# Tuning a nanobody against isoprenyl transferase

The most distinctive residue at this site on isoprenyl transferase is a loop arginine, which the starting nanobody meets with a glutamate and two aromatic rings.

Target sequence: MLRETVVTCRDLGIKYLTAFAFSSENWQRPQPEVNDLMRLFVKVLNRELPGMIKDKVRLNLIGNREIIPPDILNVFINAEEKTRENDVIVLNIAFSYGSRDEIYQAARKFCRDCQKGKIEPGKGNAEDLEIFSNYFFTSGIPDPDLLIRTSGEQRISNFMLWQIAYTELYFTKVLWPDFDRKCFFKAIYDYQRRERRFGKL

Starting nanobody: QVQLVESGGGLVQPGGSLRLSCVASGFTVFLYEMNWFRQAPGKEREFVAGVKNVDGRTYYADSVKGRFTVSRDDAKNTVYLQMNSLKPEDTGVYYCKRDDKYPENDLWGQGTQVTVSS

Predicted structure:
């Protein structure tokens, strides 16, 4: 499903796709379960990497790198490096990710830089907010235009709280394993209809 | 004026070393991902090394890993590329690039020539 979605995005000229793969709360699971998930994720990533390179997909990890085990993190770093030159589509993998943690860590780092005189805190104008956003795990990535939530859930679940301030929300009852290319086109079509309605006052 | 000026290129023997500098004006390098690219005659530009905005993570092409080191001096608003154990295949024009989340806003320097020959 994810690779099919990536190819579809590329064919449609969509530059950025972000997928939520592993939340910060998932670290709370029993250690054997976490270890099994990590082994599976590494196996899948290594298997898919050659295809990502062939399809000119740039891979980017967003998440709290400080808490990812070094051997897992190194697999991500290798994938990011091998795909660095690819610029047709960027696939962002949210891994070890929680938006509230992200905001808190950004605030901590921003405060330290202000104390060192590297950055002025400003007053919260648009430029100041853009500077602050550079402290997020998503720095260098535009805010998303569309958020798709599968499986009938109608909530954000601690995902990109800062970045989705102006994002269009699309909810579907289709479960993620069943969310195919046709489902994705349906979401995009619905999104496009909204833009036509908002083109004037 | 917003610009990037590379320096430090030259002629060097195989196995030698060079340090390239990229001095930025009109913006703060700390807030941007800064990358080095190179272009050999008759070839496409290729990624060499980069440093991520704010957190300073570094990335390297396989062909230079272990031999090149990218770094950033925020006080001097400058990005460096330390090139060790140079090979003839490292020959080319080296460009400094400021990456932007909107590619139309990417900024390139004019480049500095590196020639590795025996």
């Amino acid at each position: 499903m994810l690779r099919e979605t990536v190819v579809t995005c590329r064919d449609l000229g969509i530059k950025y796709l972000t997928a939520f793969a592993f939340s910060s709360e998932n670290w709370q699971r029993p250690q054997p379960e976490v270890n099994d998930l990590m082994r599976l994720f590494v196996k899948v990533l290594n298997r898919e990497l050659p295809g990502m390179i062939k399809d000119k997909v740039r891979l980017n990890l967003i998440g709290n790198r400080e808490i990812i085990p070094p051997d897992i993190l190194n697999v991500f770093i290798n994938a990011e490096e091998k795909t660095r030159e690819n610029d047709v589509i960027v696939l962002n993998i949210a891994f070890s990710y929680g938006s509230r943690d992200e905001i808190y860590q950004a605030a901590r780092k921003f405060c330290r830089d202000c104390q060192k005189g590297k950055i002025e805190p400003g007053k919260g104008n648009a430029e100041d907010l853009e500077i602050f956003s550079n402290y997020f795990f998503t720095s260098g990535i535009p805010d998303p235009d569309l958020l798709i939530r599968t499986s009938g859930e109608q909530r954000i679940s601690n995902f990109m709280l800062w970045q989705i301030a102006y994002t269009e929300l699309y909810f579907t009852k289709v479960l993620w394993p069943d969310f195919d290319r046709k489902c994705f086109f349906k979401a995009i079509y619905d999104y496009q209809r909204r833009e036509r309605r908002f083109g004037k006052l | 004026q917003v610009q990037l000026v590379e320096s430090g290129g030259g002629l060097v023997q195989p196995g030698g070393s060079l340090r390239l500098s990229c001095v930025a004006s009109g913006f703060t390098v700390f807030l941007y991902e800064m990358n080095w690219f190179r272009q050999a005659p008759g070839k496409e530009r290729e990624f060499v090394a980069g440093v991520k905005n704010v957190d300073g993570r570094t990335y390297y092409a396989d062909s230079v890993k272990g031999r090149f080191t990218v770094s950033r001096d925020d006080a001097k608003n400058t990005v460096y590329l330390q090139m060790n154990s140079l090979k003839p295949e490292d020959t080319g024009v080296y460009y400094c690039k400021r990456d932007d989340k909107y590619p139309e806003n990417d900024l390139w320097g004019q480049g500095t020539q590196v020639t590795v020959s025996s």

All structures and outcomes here come from computation, with nothing measured at the bench.

That arginine is target R84, and its binder partners are E33, F47 and Y59. Each mutant is made from and compared with the working design, meaning the best so far, initially the starting nanobody. Swaps are always in the binder, and target residues are labelled as such.

## Around the target's arginines

R57G, in CDR2, seems to hurt predicted binding. R57 rests against target R65 despite their shared positive charge, whereas glycine makes no lasting contact. Y59 gains hydrogen bonds to target R65 and E80, but K52 loses its bond to the backbone of target S139 and ends up near target R65, while V54 leaves target N134. The arginine packing may be worth more than the repulsion costs.

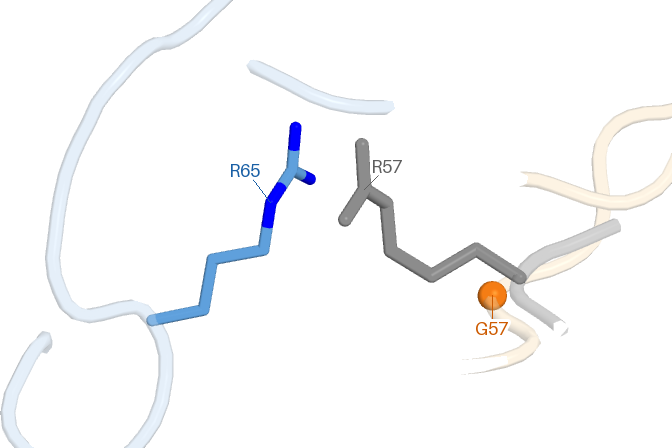
R57G beside target R65, with the old side chain gray, the new one orange and target residues blue. The close-ups each come from a single predicted structure, whose polar contacts are dashed; the discussion ignores those that don't recur across predictions.

There is reason to expect that E33S, N53V and K101F together make binding much weaker. In the working design, E33 (CDR1) forms a salt bridge with target R84, N53 (CDR2) hydrogen-bonds to target S139, and K101 (CDR3) pairs with target E130 while lying along target G140, I141 and P142. The swaps remove both charges and the amide. The mutant cannot be placed reliably on the target, and no single swap can be blamed.

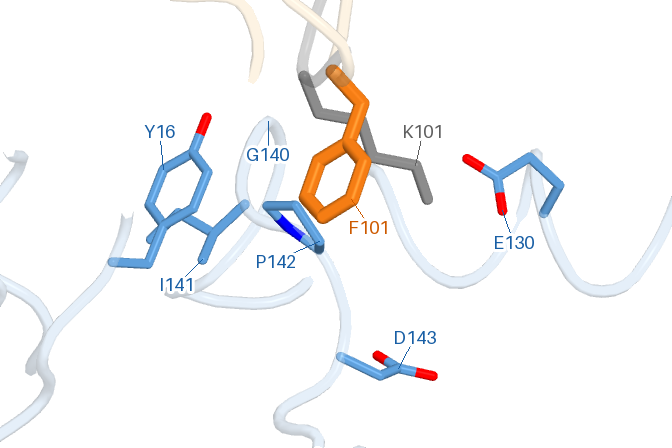
K101F overlaid on the working design's pose, near target Y16, E130 and G140 to D143.

Computed against the working design, R57K comes out negative for binding. Lysine keeps the charge but loses touch with target R65. The binder shifts, breaking the F47 backbone bond to target E85 and the same K52 and V54 contacts lost with glycine. Together, these two mutants suggest that position 57 benefits from arginine's flat guanidinium group, which can stack on another arginine.

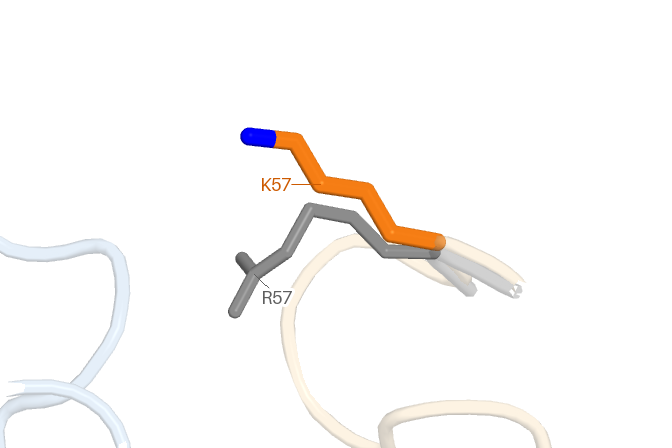
R57K with the old binder overlaid on the new pose and no target residue close enough to draw.

All told, the E33Y mutant is predicted to bind more weakly. Tyrosine lies against target R84 and hydrogen-bonds to it, but the salt bridge is gone. D99 also loses its salt bridge to target R58, and K52 its bond to target S139. A neutral ring is probably a poor substitute for an acid in this positive patch.

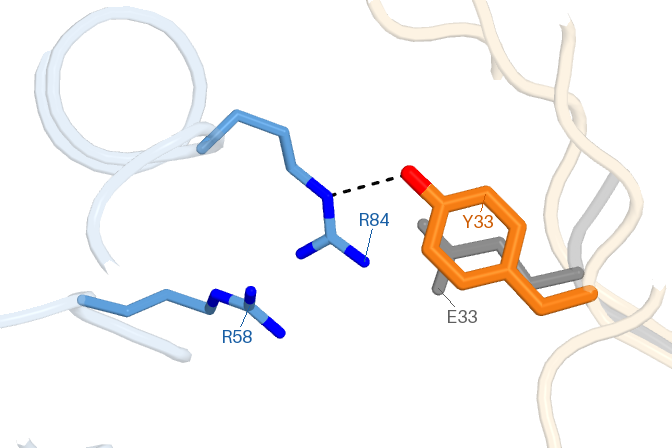
E33Y with target R58 and R84.

## The helical surfaces facing CDR1 and CDR2

Combining L31W, Y59I and Y102G seems to hurt modelled binding badly. L31 in CDR1 normally touches target I131, Y59 in CDR2 spans target E80, E81 and R84, and Y102 in CDR3 covers target P142. No dependable pose emerges. Removing two rings could cost packing, and tryptophan could crowd its neighbours, but the effects cannot be separated.

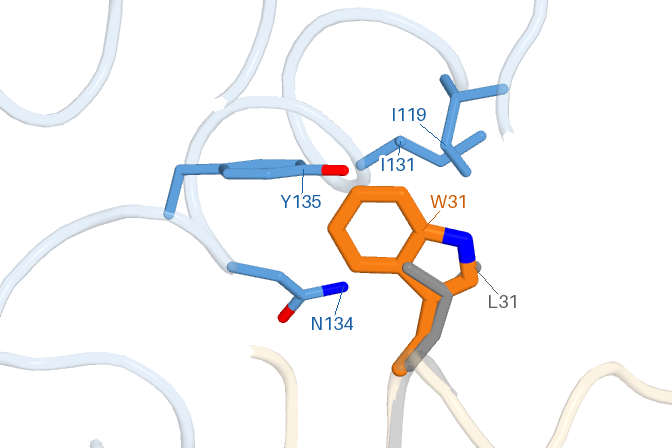
L31W overlaid on the working design's pose, with target I119, I131, N134 and Y135.

For K52Q, R57S and K101Y together, expect much weaker binding. This mutant removes the positive side chains that reach target S139, R65 and E130, respectively, and its placement is uncertain. Tyrosine cannot replace the salt bridge from K101, which may add to the cost of losing R57.

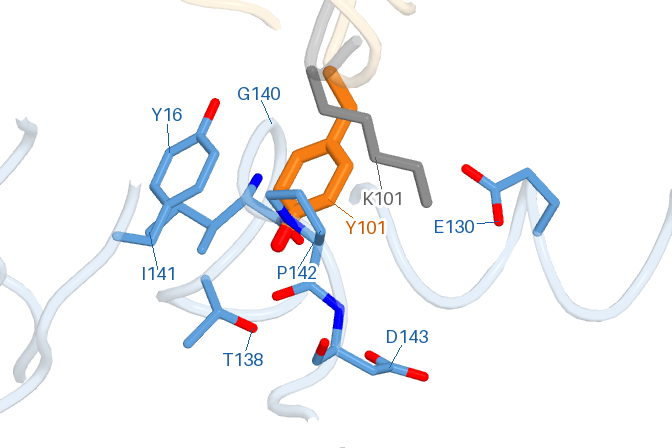
K101Y overlaid on the working design's pose, near target Y16, E130, T138 and G140 to D143.

For Y59R alone, the computed outcome is strongly negative for binding. Arginine might look suited to target E80 and E81, but the tyrosine it replaces also leans on target R84. With no trustworthy pose, I can only infer that this mixed-charge surface prefers a neutral ring to another positive charge.

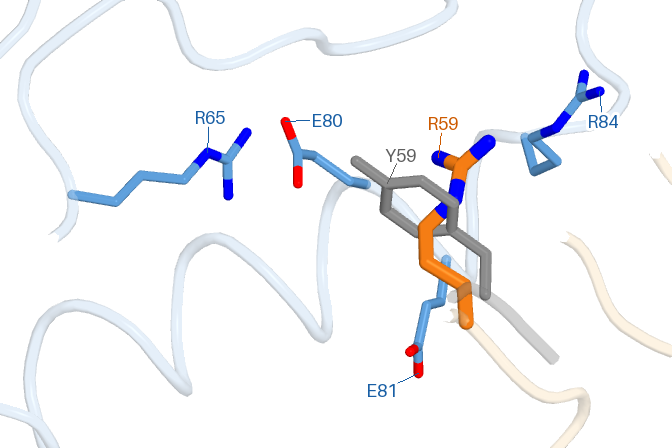
Y59R among target R65, E80, E81 and R84.

Overall, the mutant carrying F30W, L31E and P103S is predicted to bind far more weakly. Beforehand, F30 in CDR1 sits against target K118 and Y135, L31 meets target I131, and P103 in CDR3 only grazes target K15. Putting a charge beside that isoleucine is a plausible problem, though the new contacts are unresolved and the other swaps may contribute.

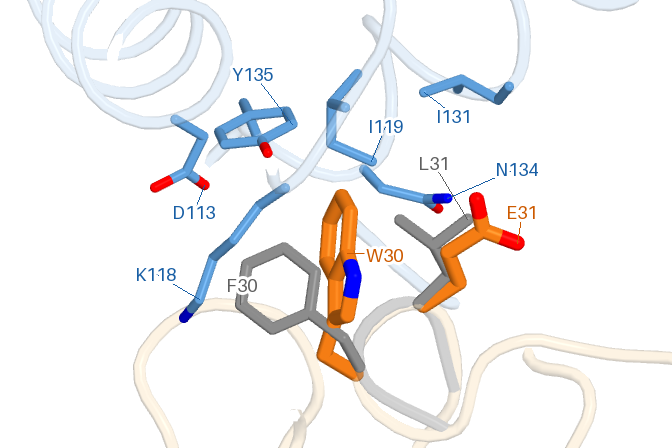
F30W and L31E overlaid on the working design's pose, near target D113, K118, I131 and Y135.

R57K with Y59F and Y102R appears to do heavy damage to predicted binding. R57K is already unfavorable alone. Y59F keeps the ring that lies over target E80, E81 and R84 but drops its hydroxyl, while Y102R replaces the ring on target P142 with a flexible, charged chain. The mutant has no convincing pose, so the value of that hydroxyl stays open.

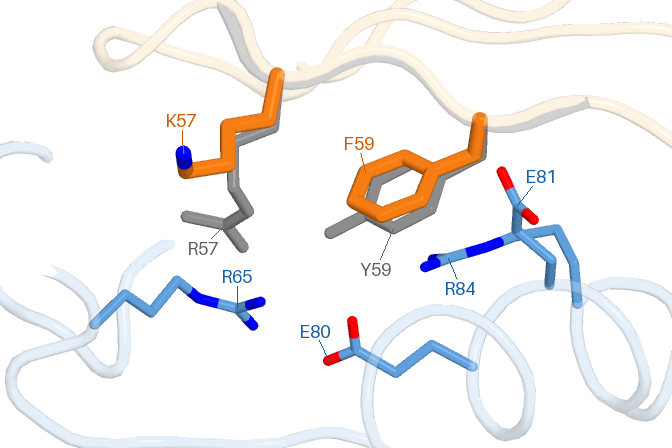
Y59F and R57K overlaid on the working design's pose, with target R65, E80, E81 and R84.

There are grounds to expect that F30D, K52H and R57D together weaken binding greatly. On paper, the aspartates complement target K118 and R65, but they give up the broad packing surfaces of F30 and R57. Histidine may also be too short to reach target S139. No reliable complex forms in the modelling to check these ideas against.

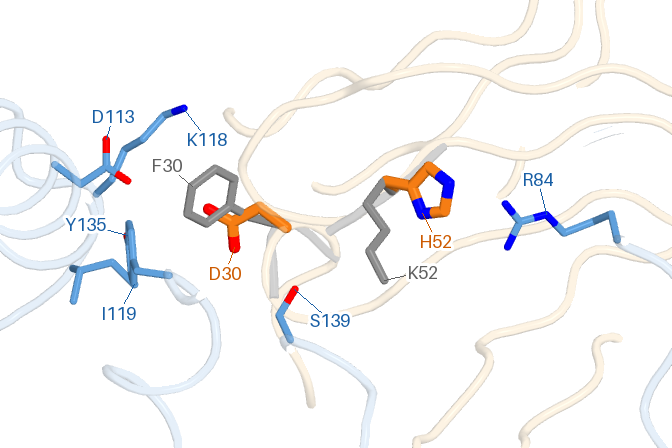
F30D and K52H overlaid on the working design's pose, near target R84, K118, Y135 and S139.

Set against the working design, L31F with E33D and R57Y is computed to be negative for binding. F31 extends the contact with target I131 to target I119, N134 and Y135, and D33 keeps the salt bridge to target R84. Y57 meets target I77 instead of target R65. Elsewhere, D55 gains a salt bridge to target K109, but K52 loses its bond to target S139 and D74 stops packing against target K118. Losses around CDR2 may outweigh the broader contact at position 31.

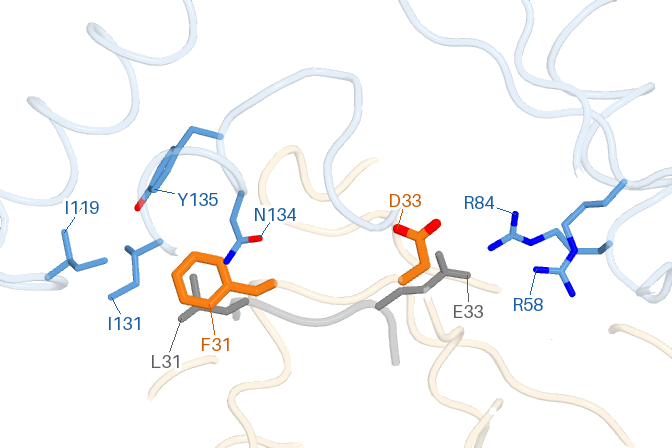
L31F and E33D with target R58, R84, I119, I131, N134 and Y135.

Taken as a whole, the F30M, Y59Q and Y102N mutant is modelled as binding far more weakly. It removes an aromatic ring from each CDR, where they meet target K118 and Y135, the patch around target R84, and target P142. Lost packing is a reasonable guess, since the replacements cannot be positioned with confidence. The working design is still the starting nanobody.

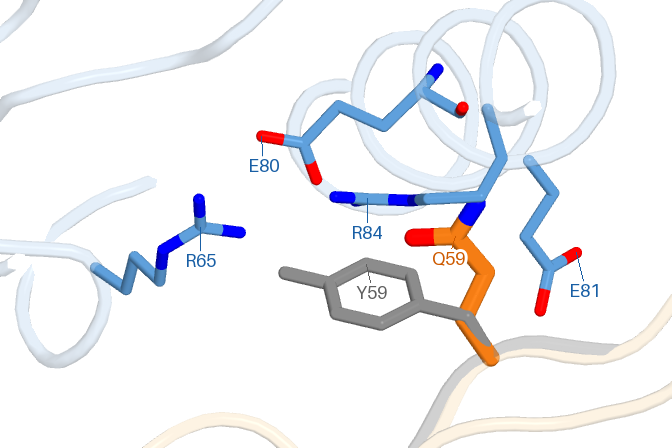
Y59Q overlaid on the working design's pose, with target R65, E80, E81 and R84.

## CDR1 and the base of CDR3

F30Y seems to help predicted binding. The ring stays against target K118, and the side chain now touches and hydrogen-bonds to target D113 in place of contacting target Y135. The likely benefit is a hydroxyl that reaches an acid without sacrificing the ring. This mutant becomes the working design.

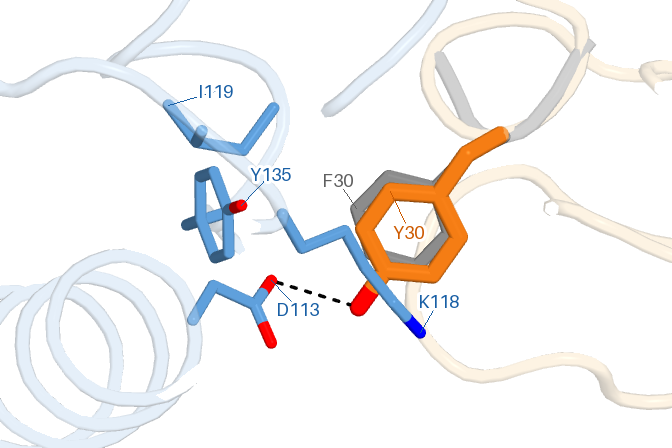
F30Y with target D113, K118, I119 and Y135.

Y30Q, L31Q and E33W together can be expected to make binding much weaker. They remove the ring beside target D113 and K118, put a polar group by target I131, and discard an acid that now bridges both target R58 and R84. No credible pose results. Losing that acid fits the E33Y result, though any of the swaps could matter. The working design keeps F30Y alone.

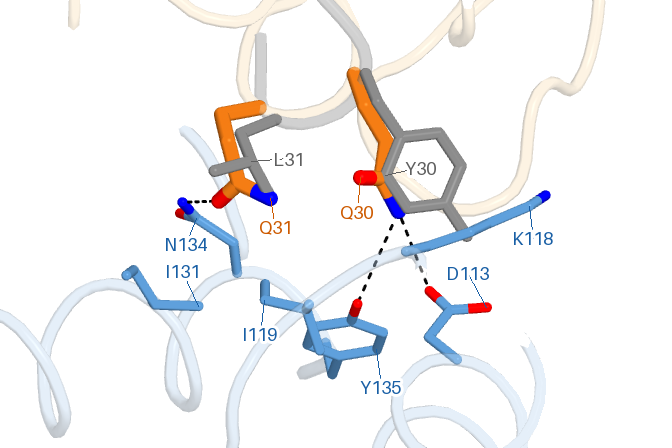
Y30Q and L31Q near target D113, K118, I131 and Y135.

Computed against that design, Y30F with L31F and D99Y comes out positive for binding, and the mutant is carried forward. Restored F30 gives up target D113 but still meets target K118. F31 reaches target N134 as well as I131. In CDR3, Y99 trades the salt bridge with target R58 for packing against it and a hydrogen bond to target Y16. Framework F37 also gains contact with target E85. Broader aromatic packing probably explains the gain, but neither L31F nor D99Y is tested alone.

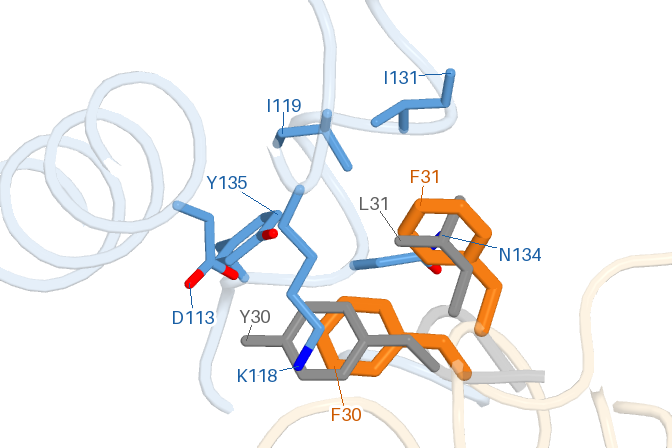
Y30F and L31F with target D113, K118, I119, I131, N134 and Y135.

## The whole interface

This mutant is the overall best. With position 30 reverted, it differs from the start only by L31F and D99Y. Its predicted binding is far better than the starting nanobody's, with moderate confidence in the modelled interface.

Final nanobody: QVQLVESGGGLVQPGGSLRLSCVASGFTVFFYEMNWFRQAPGKEREFVAGVKNVDGRTYYADSVKGRFTVSRDDAKNTVYLQMNSLKPEDTGVYYCKRYDKYPENDLWGQGTQVTVSS

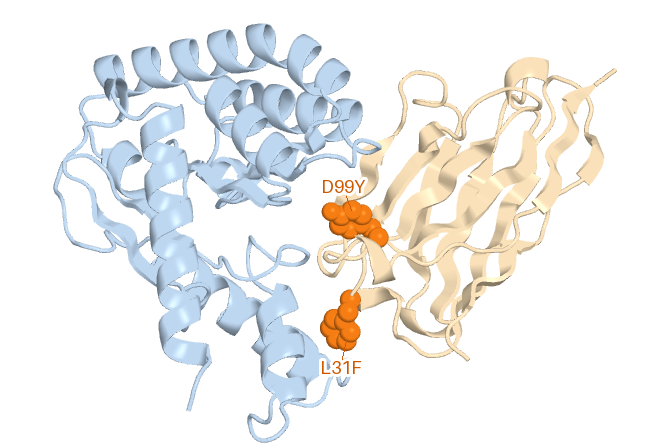
The final complex, with the target pale blue, the binder pale orange and the L31F and D99Y side chains as orange spheres.

The predictions favor aromatic packing around a preserved polar network. Position 30 suits phenylalanine or tyrosine, with tyrosine ahead in the direct comparison but untested alongside F31 and Y99. Those two rings are favored as a pair, facing target I131 and N134, and target R58 and Y16, respectively.

Single swaps support keeping an acid at 33 for target R84, arginine at 57 against target R65, and tyrosine at 59 across target E80, E81 and R84. Support is less direct for K52 and N53 at target S139, K101 at target E130, and Y102 on target P142, since they change only in combinations. Framework contacts, including F47 and the salt bridges from D62, K65 and D74, persist but are untested.

The predictions argue against stripping out interface rings, making positions 30 and 31 polar and non-aromatic, neutralizing E33, or replacing R57 just because it sits beside another positive charge.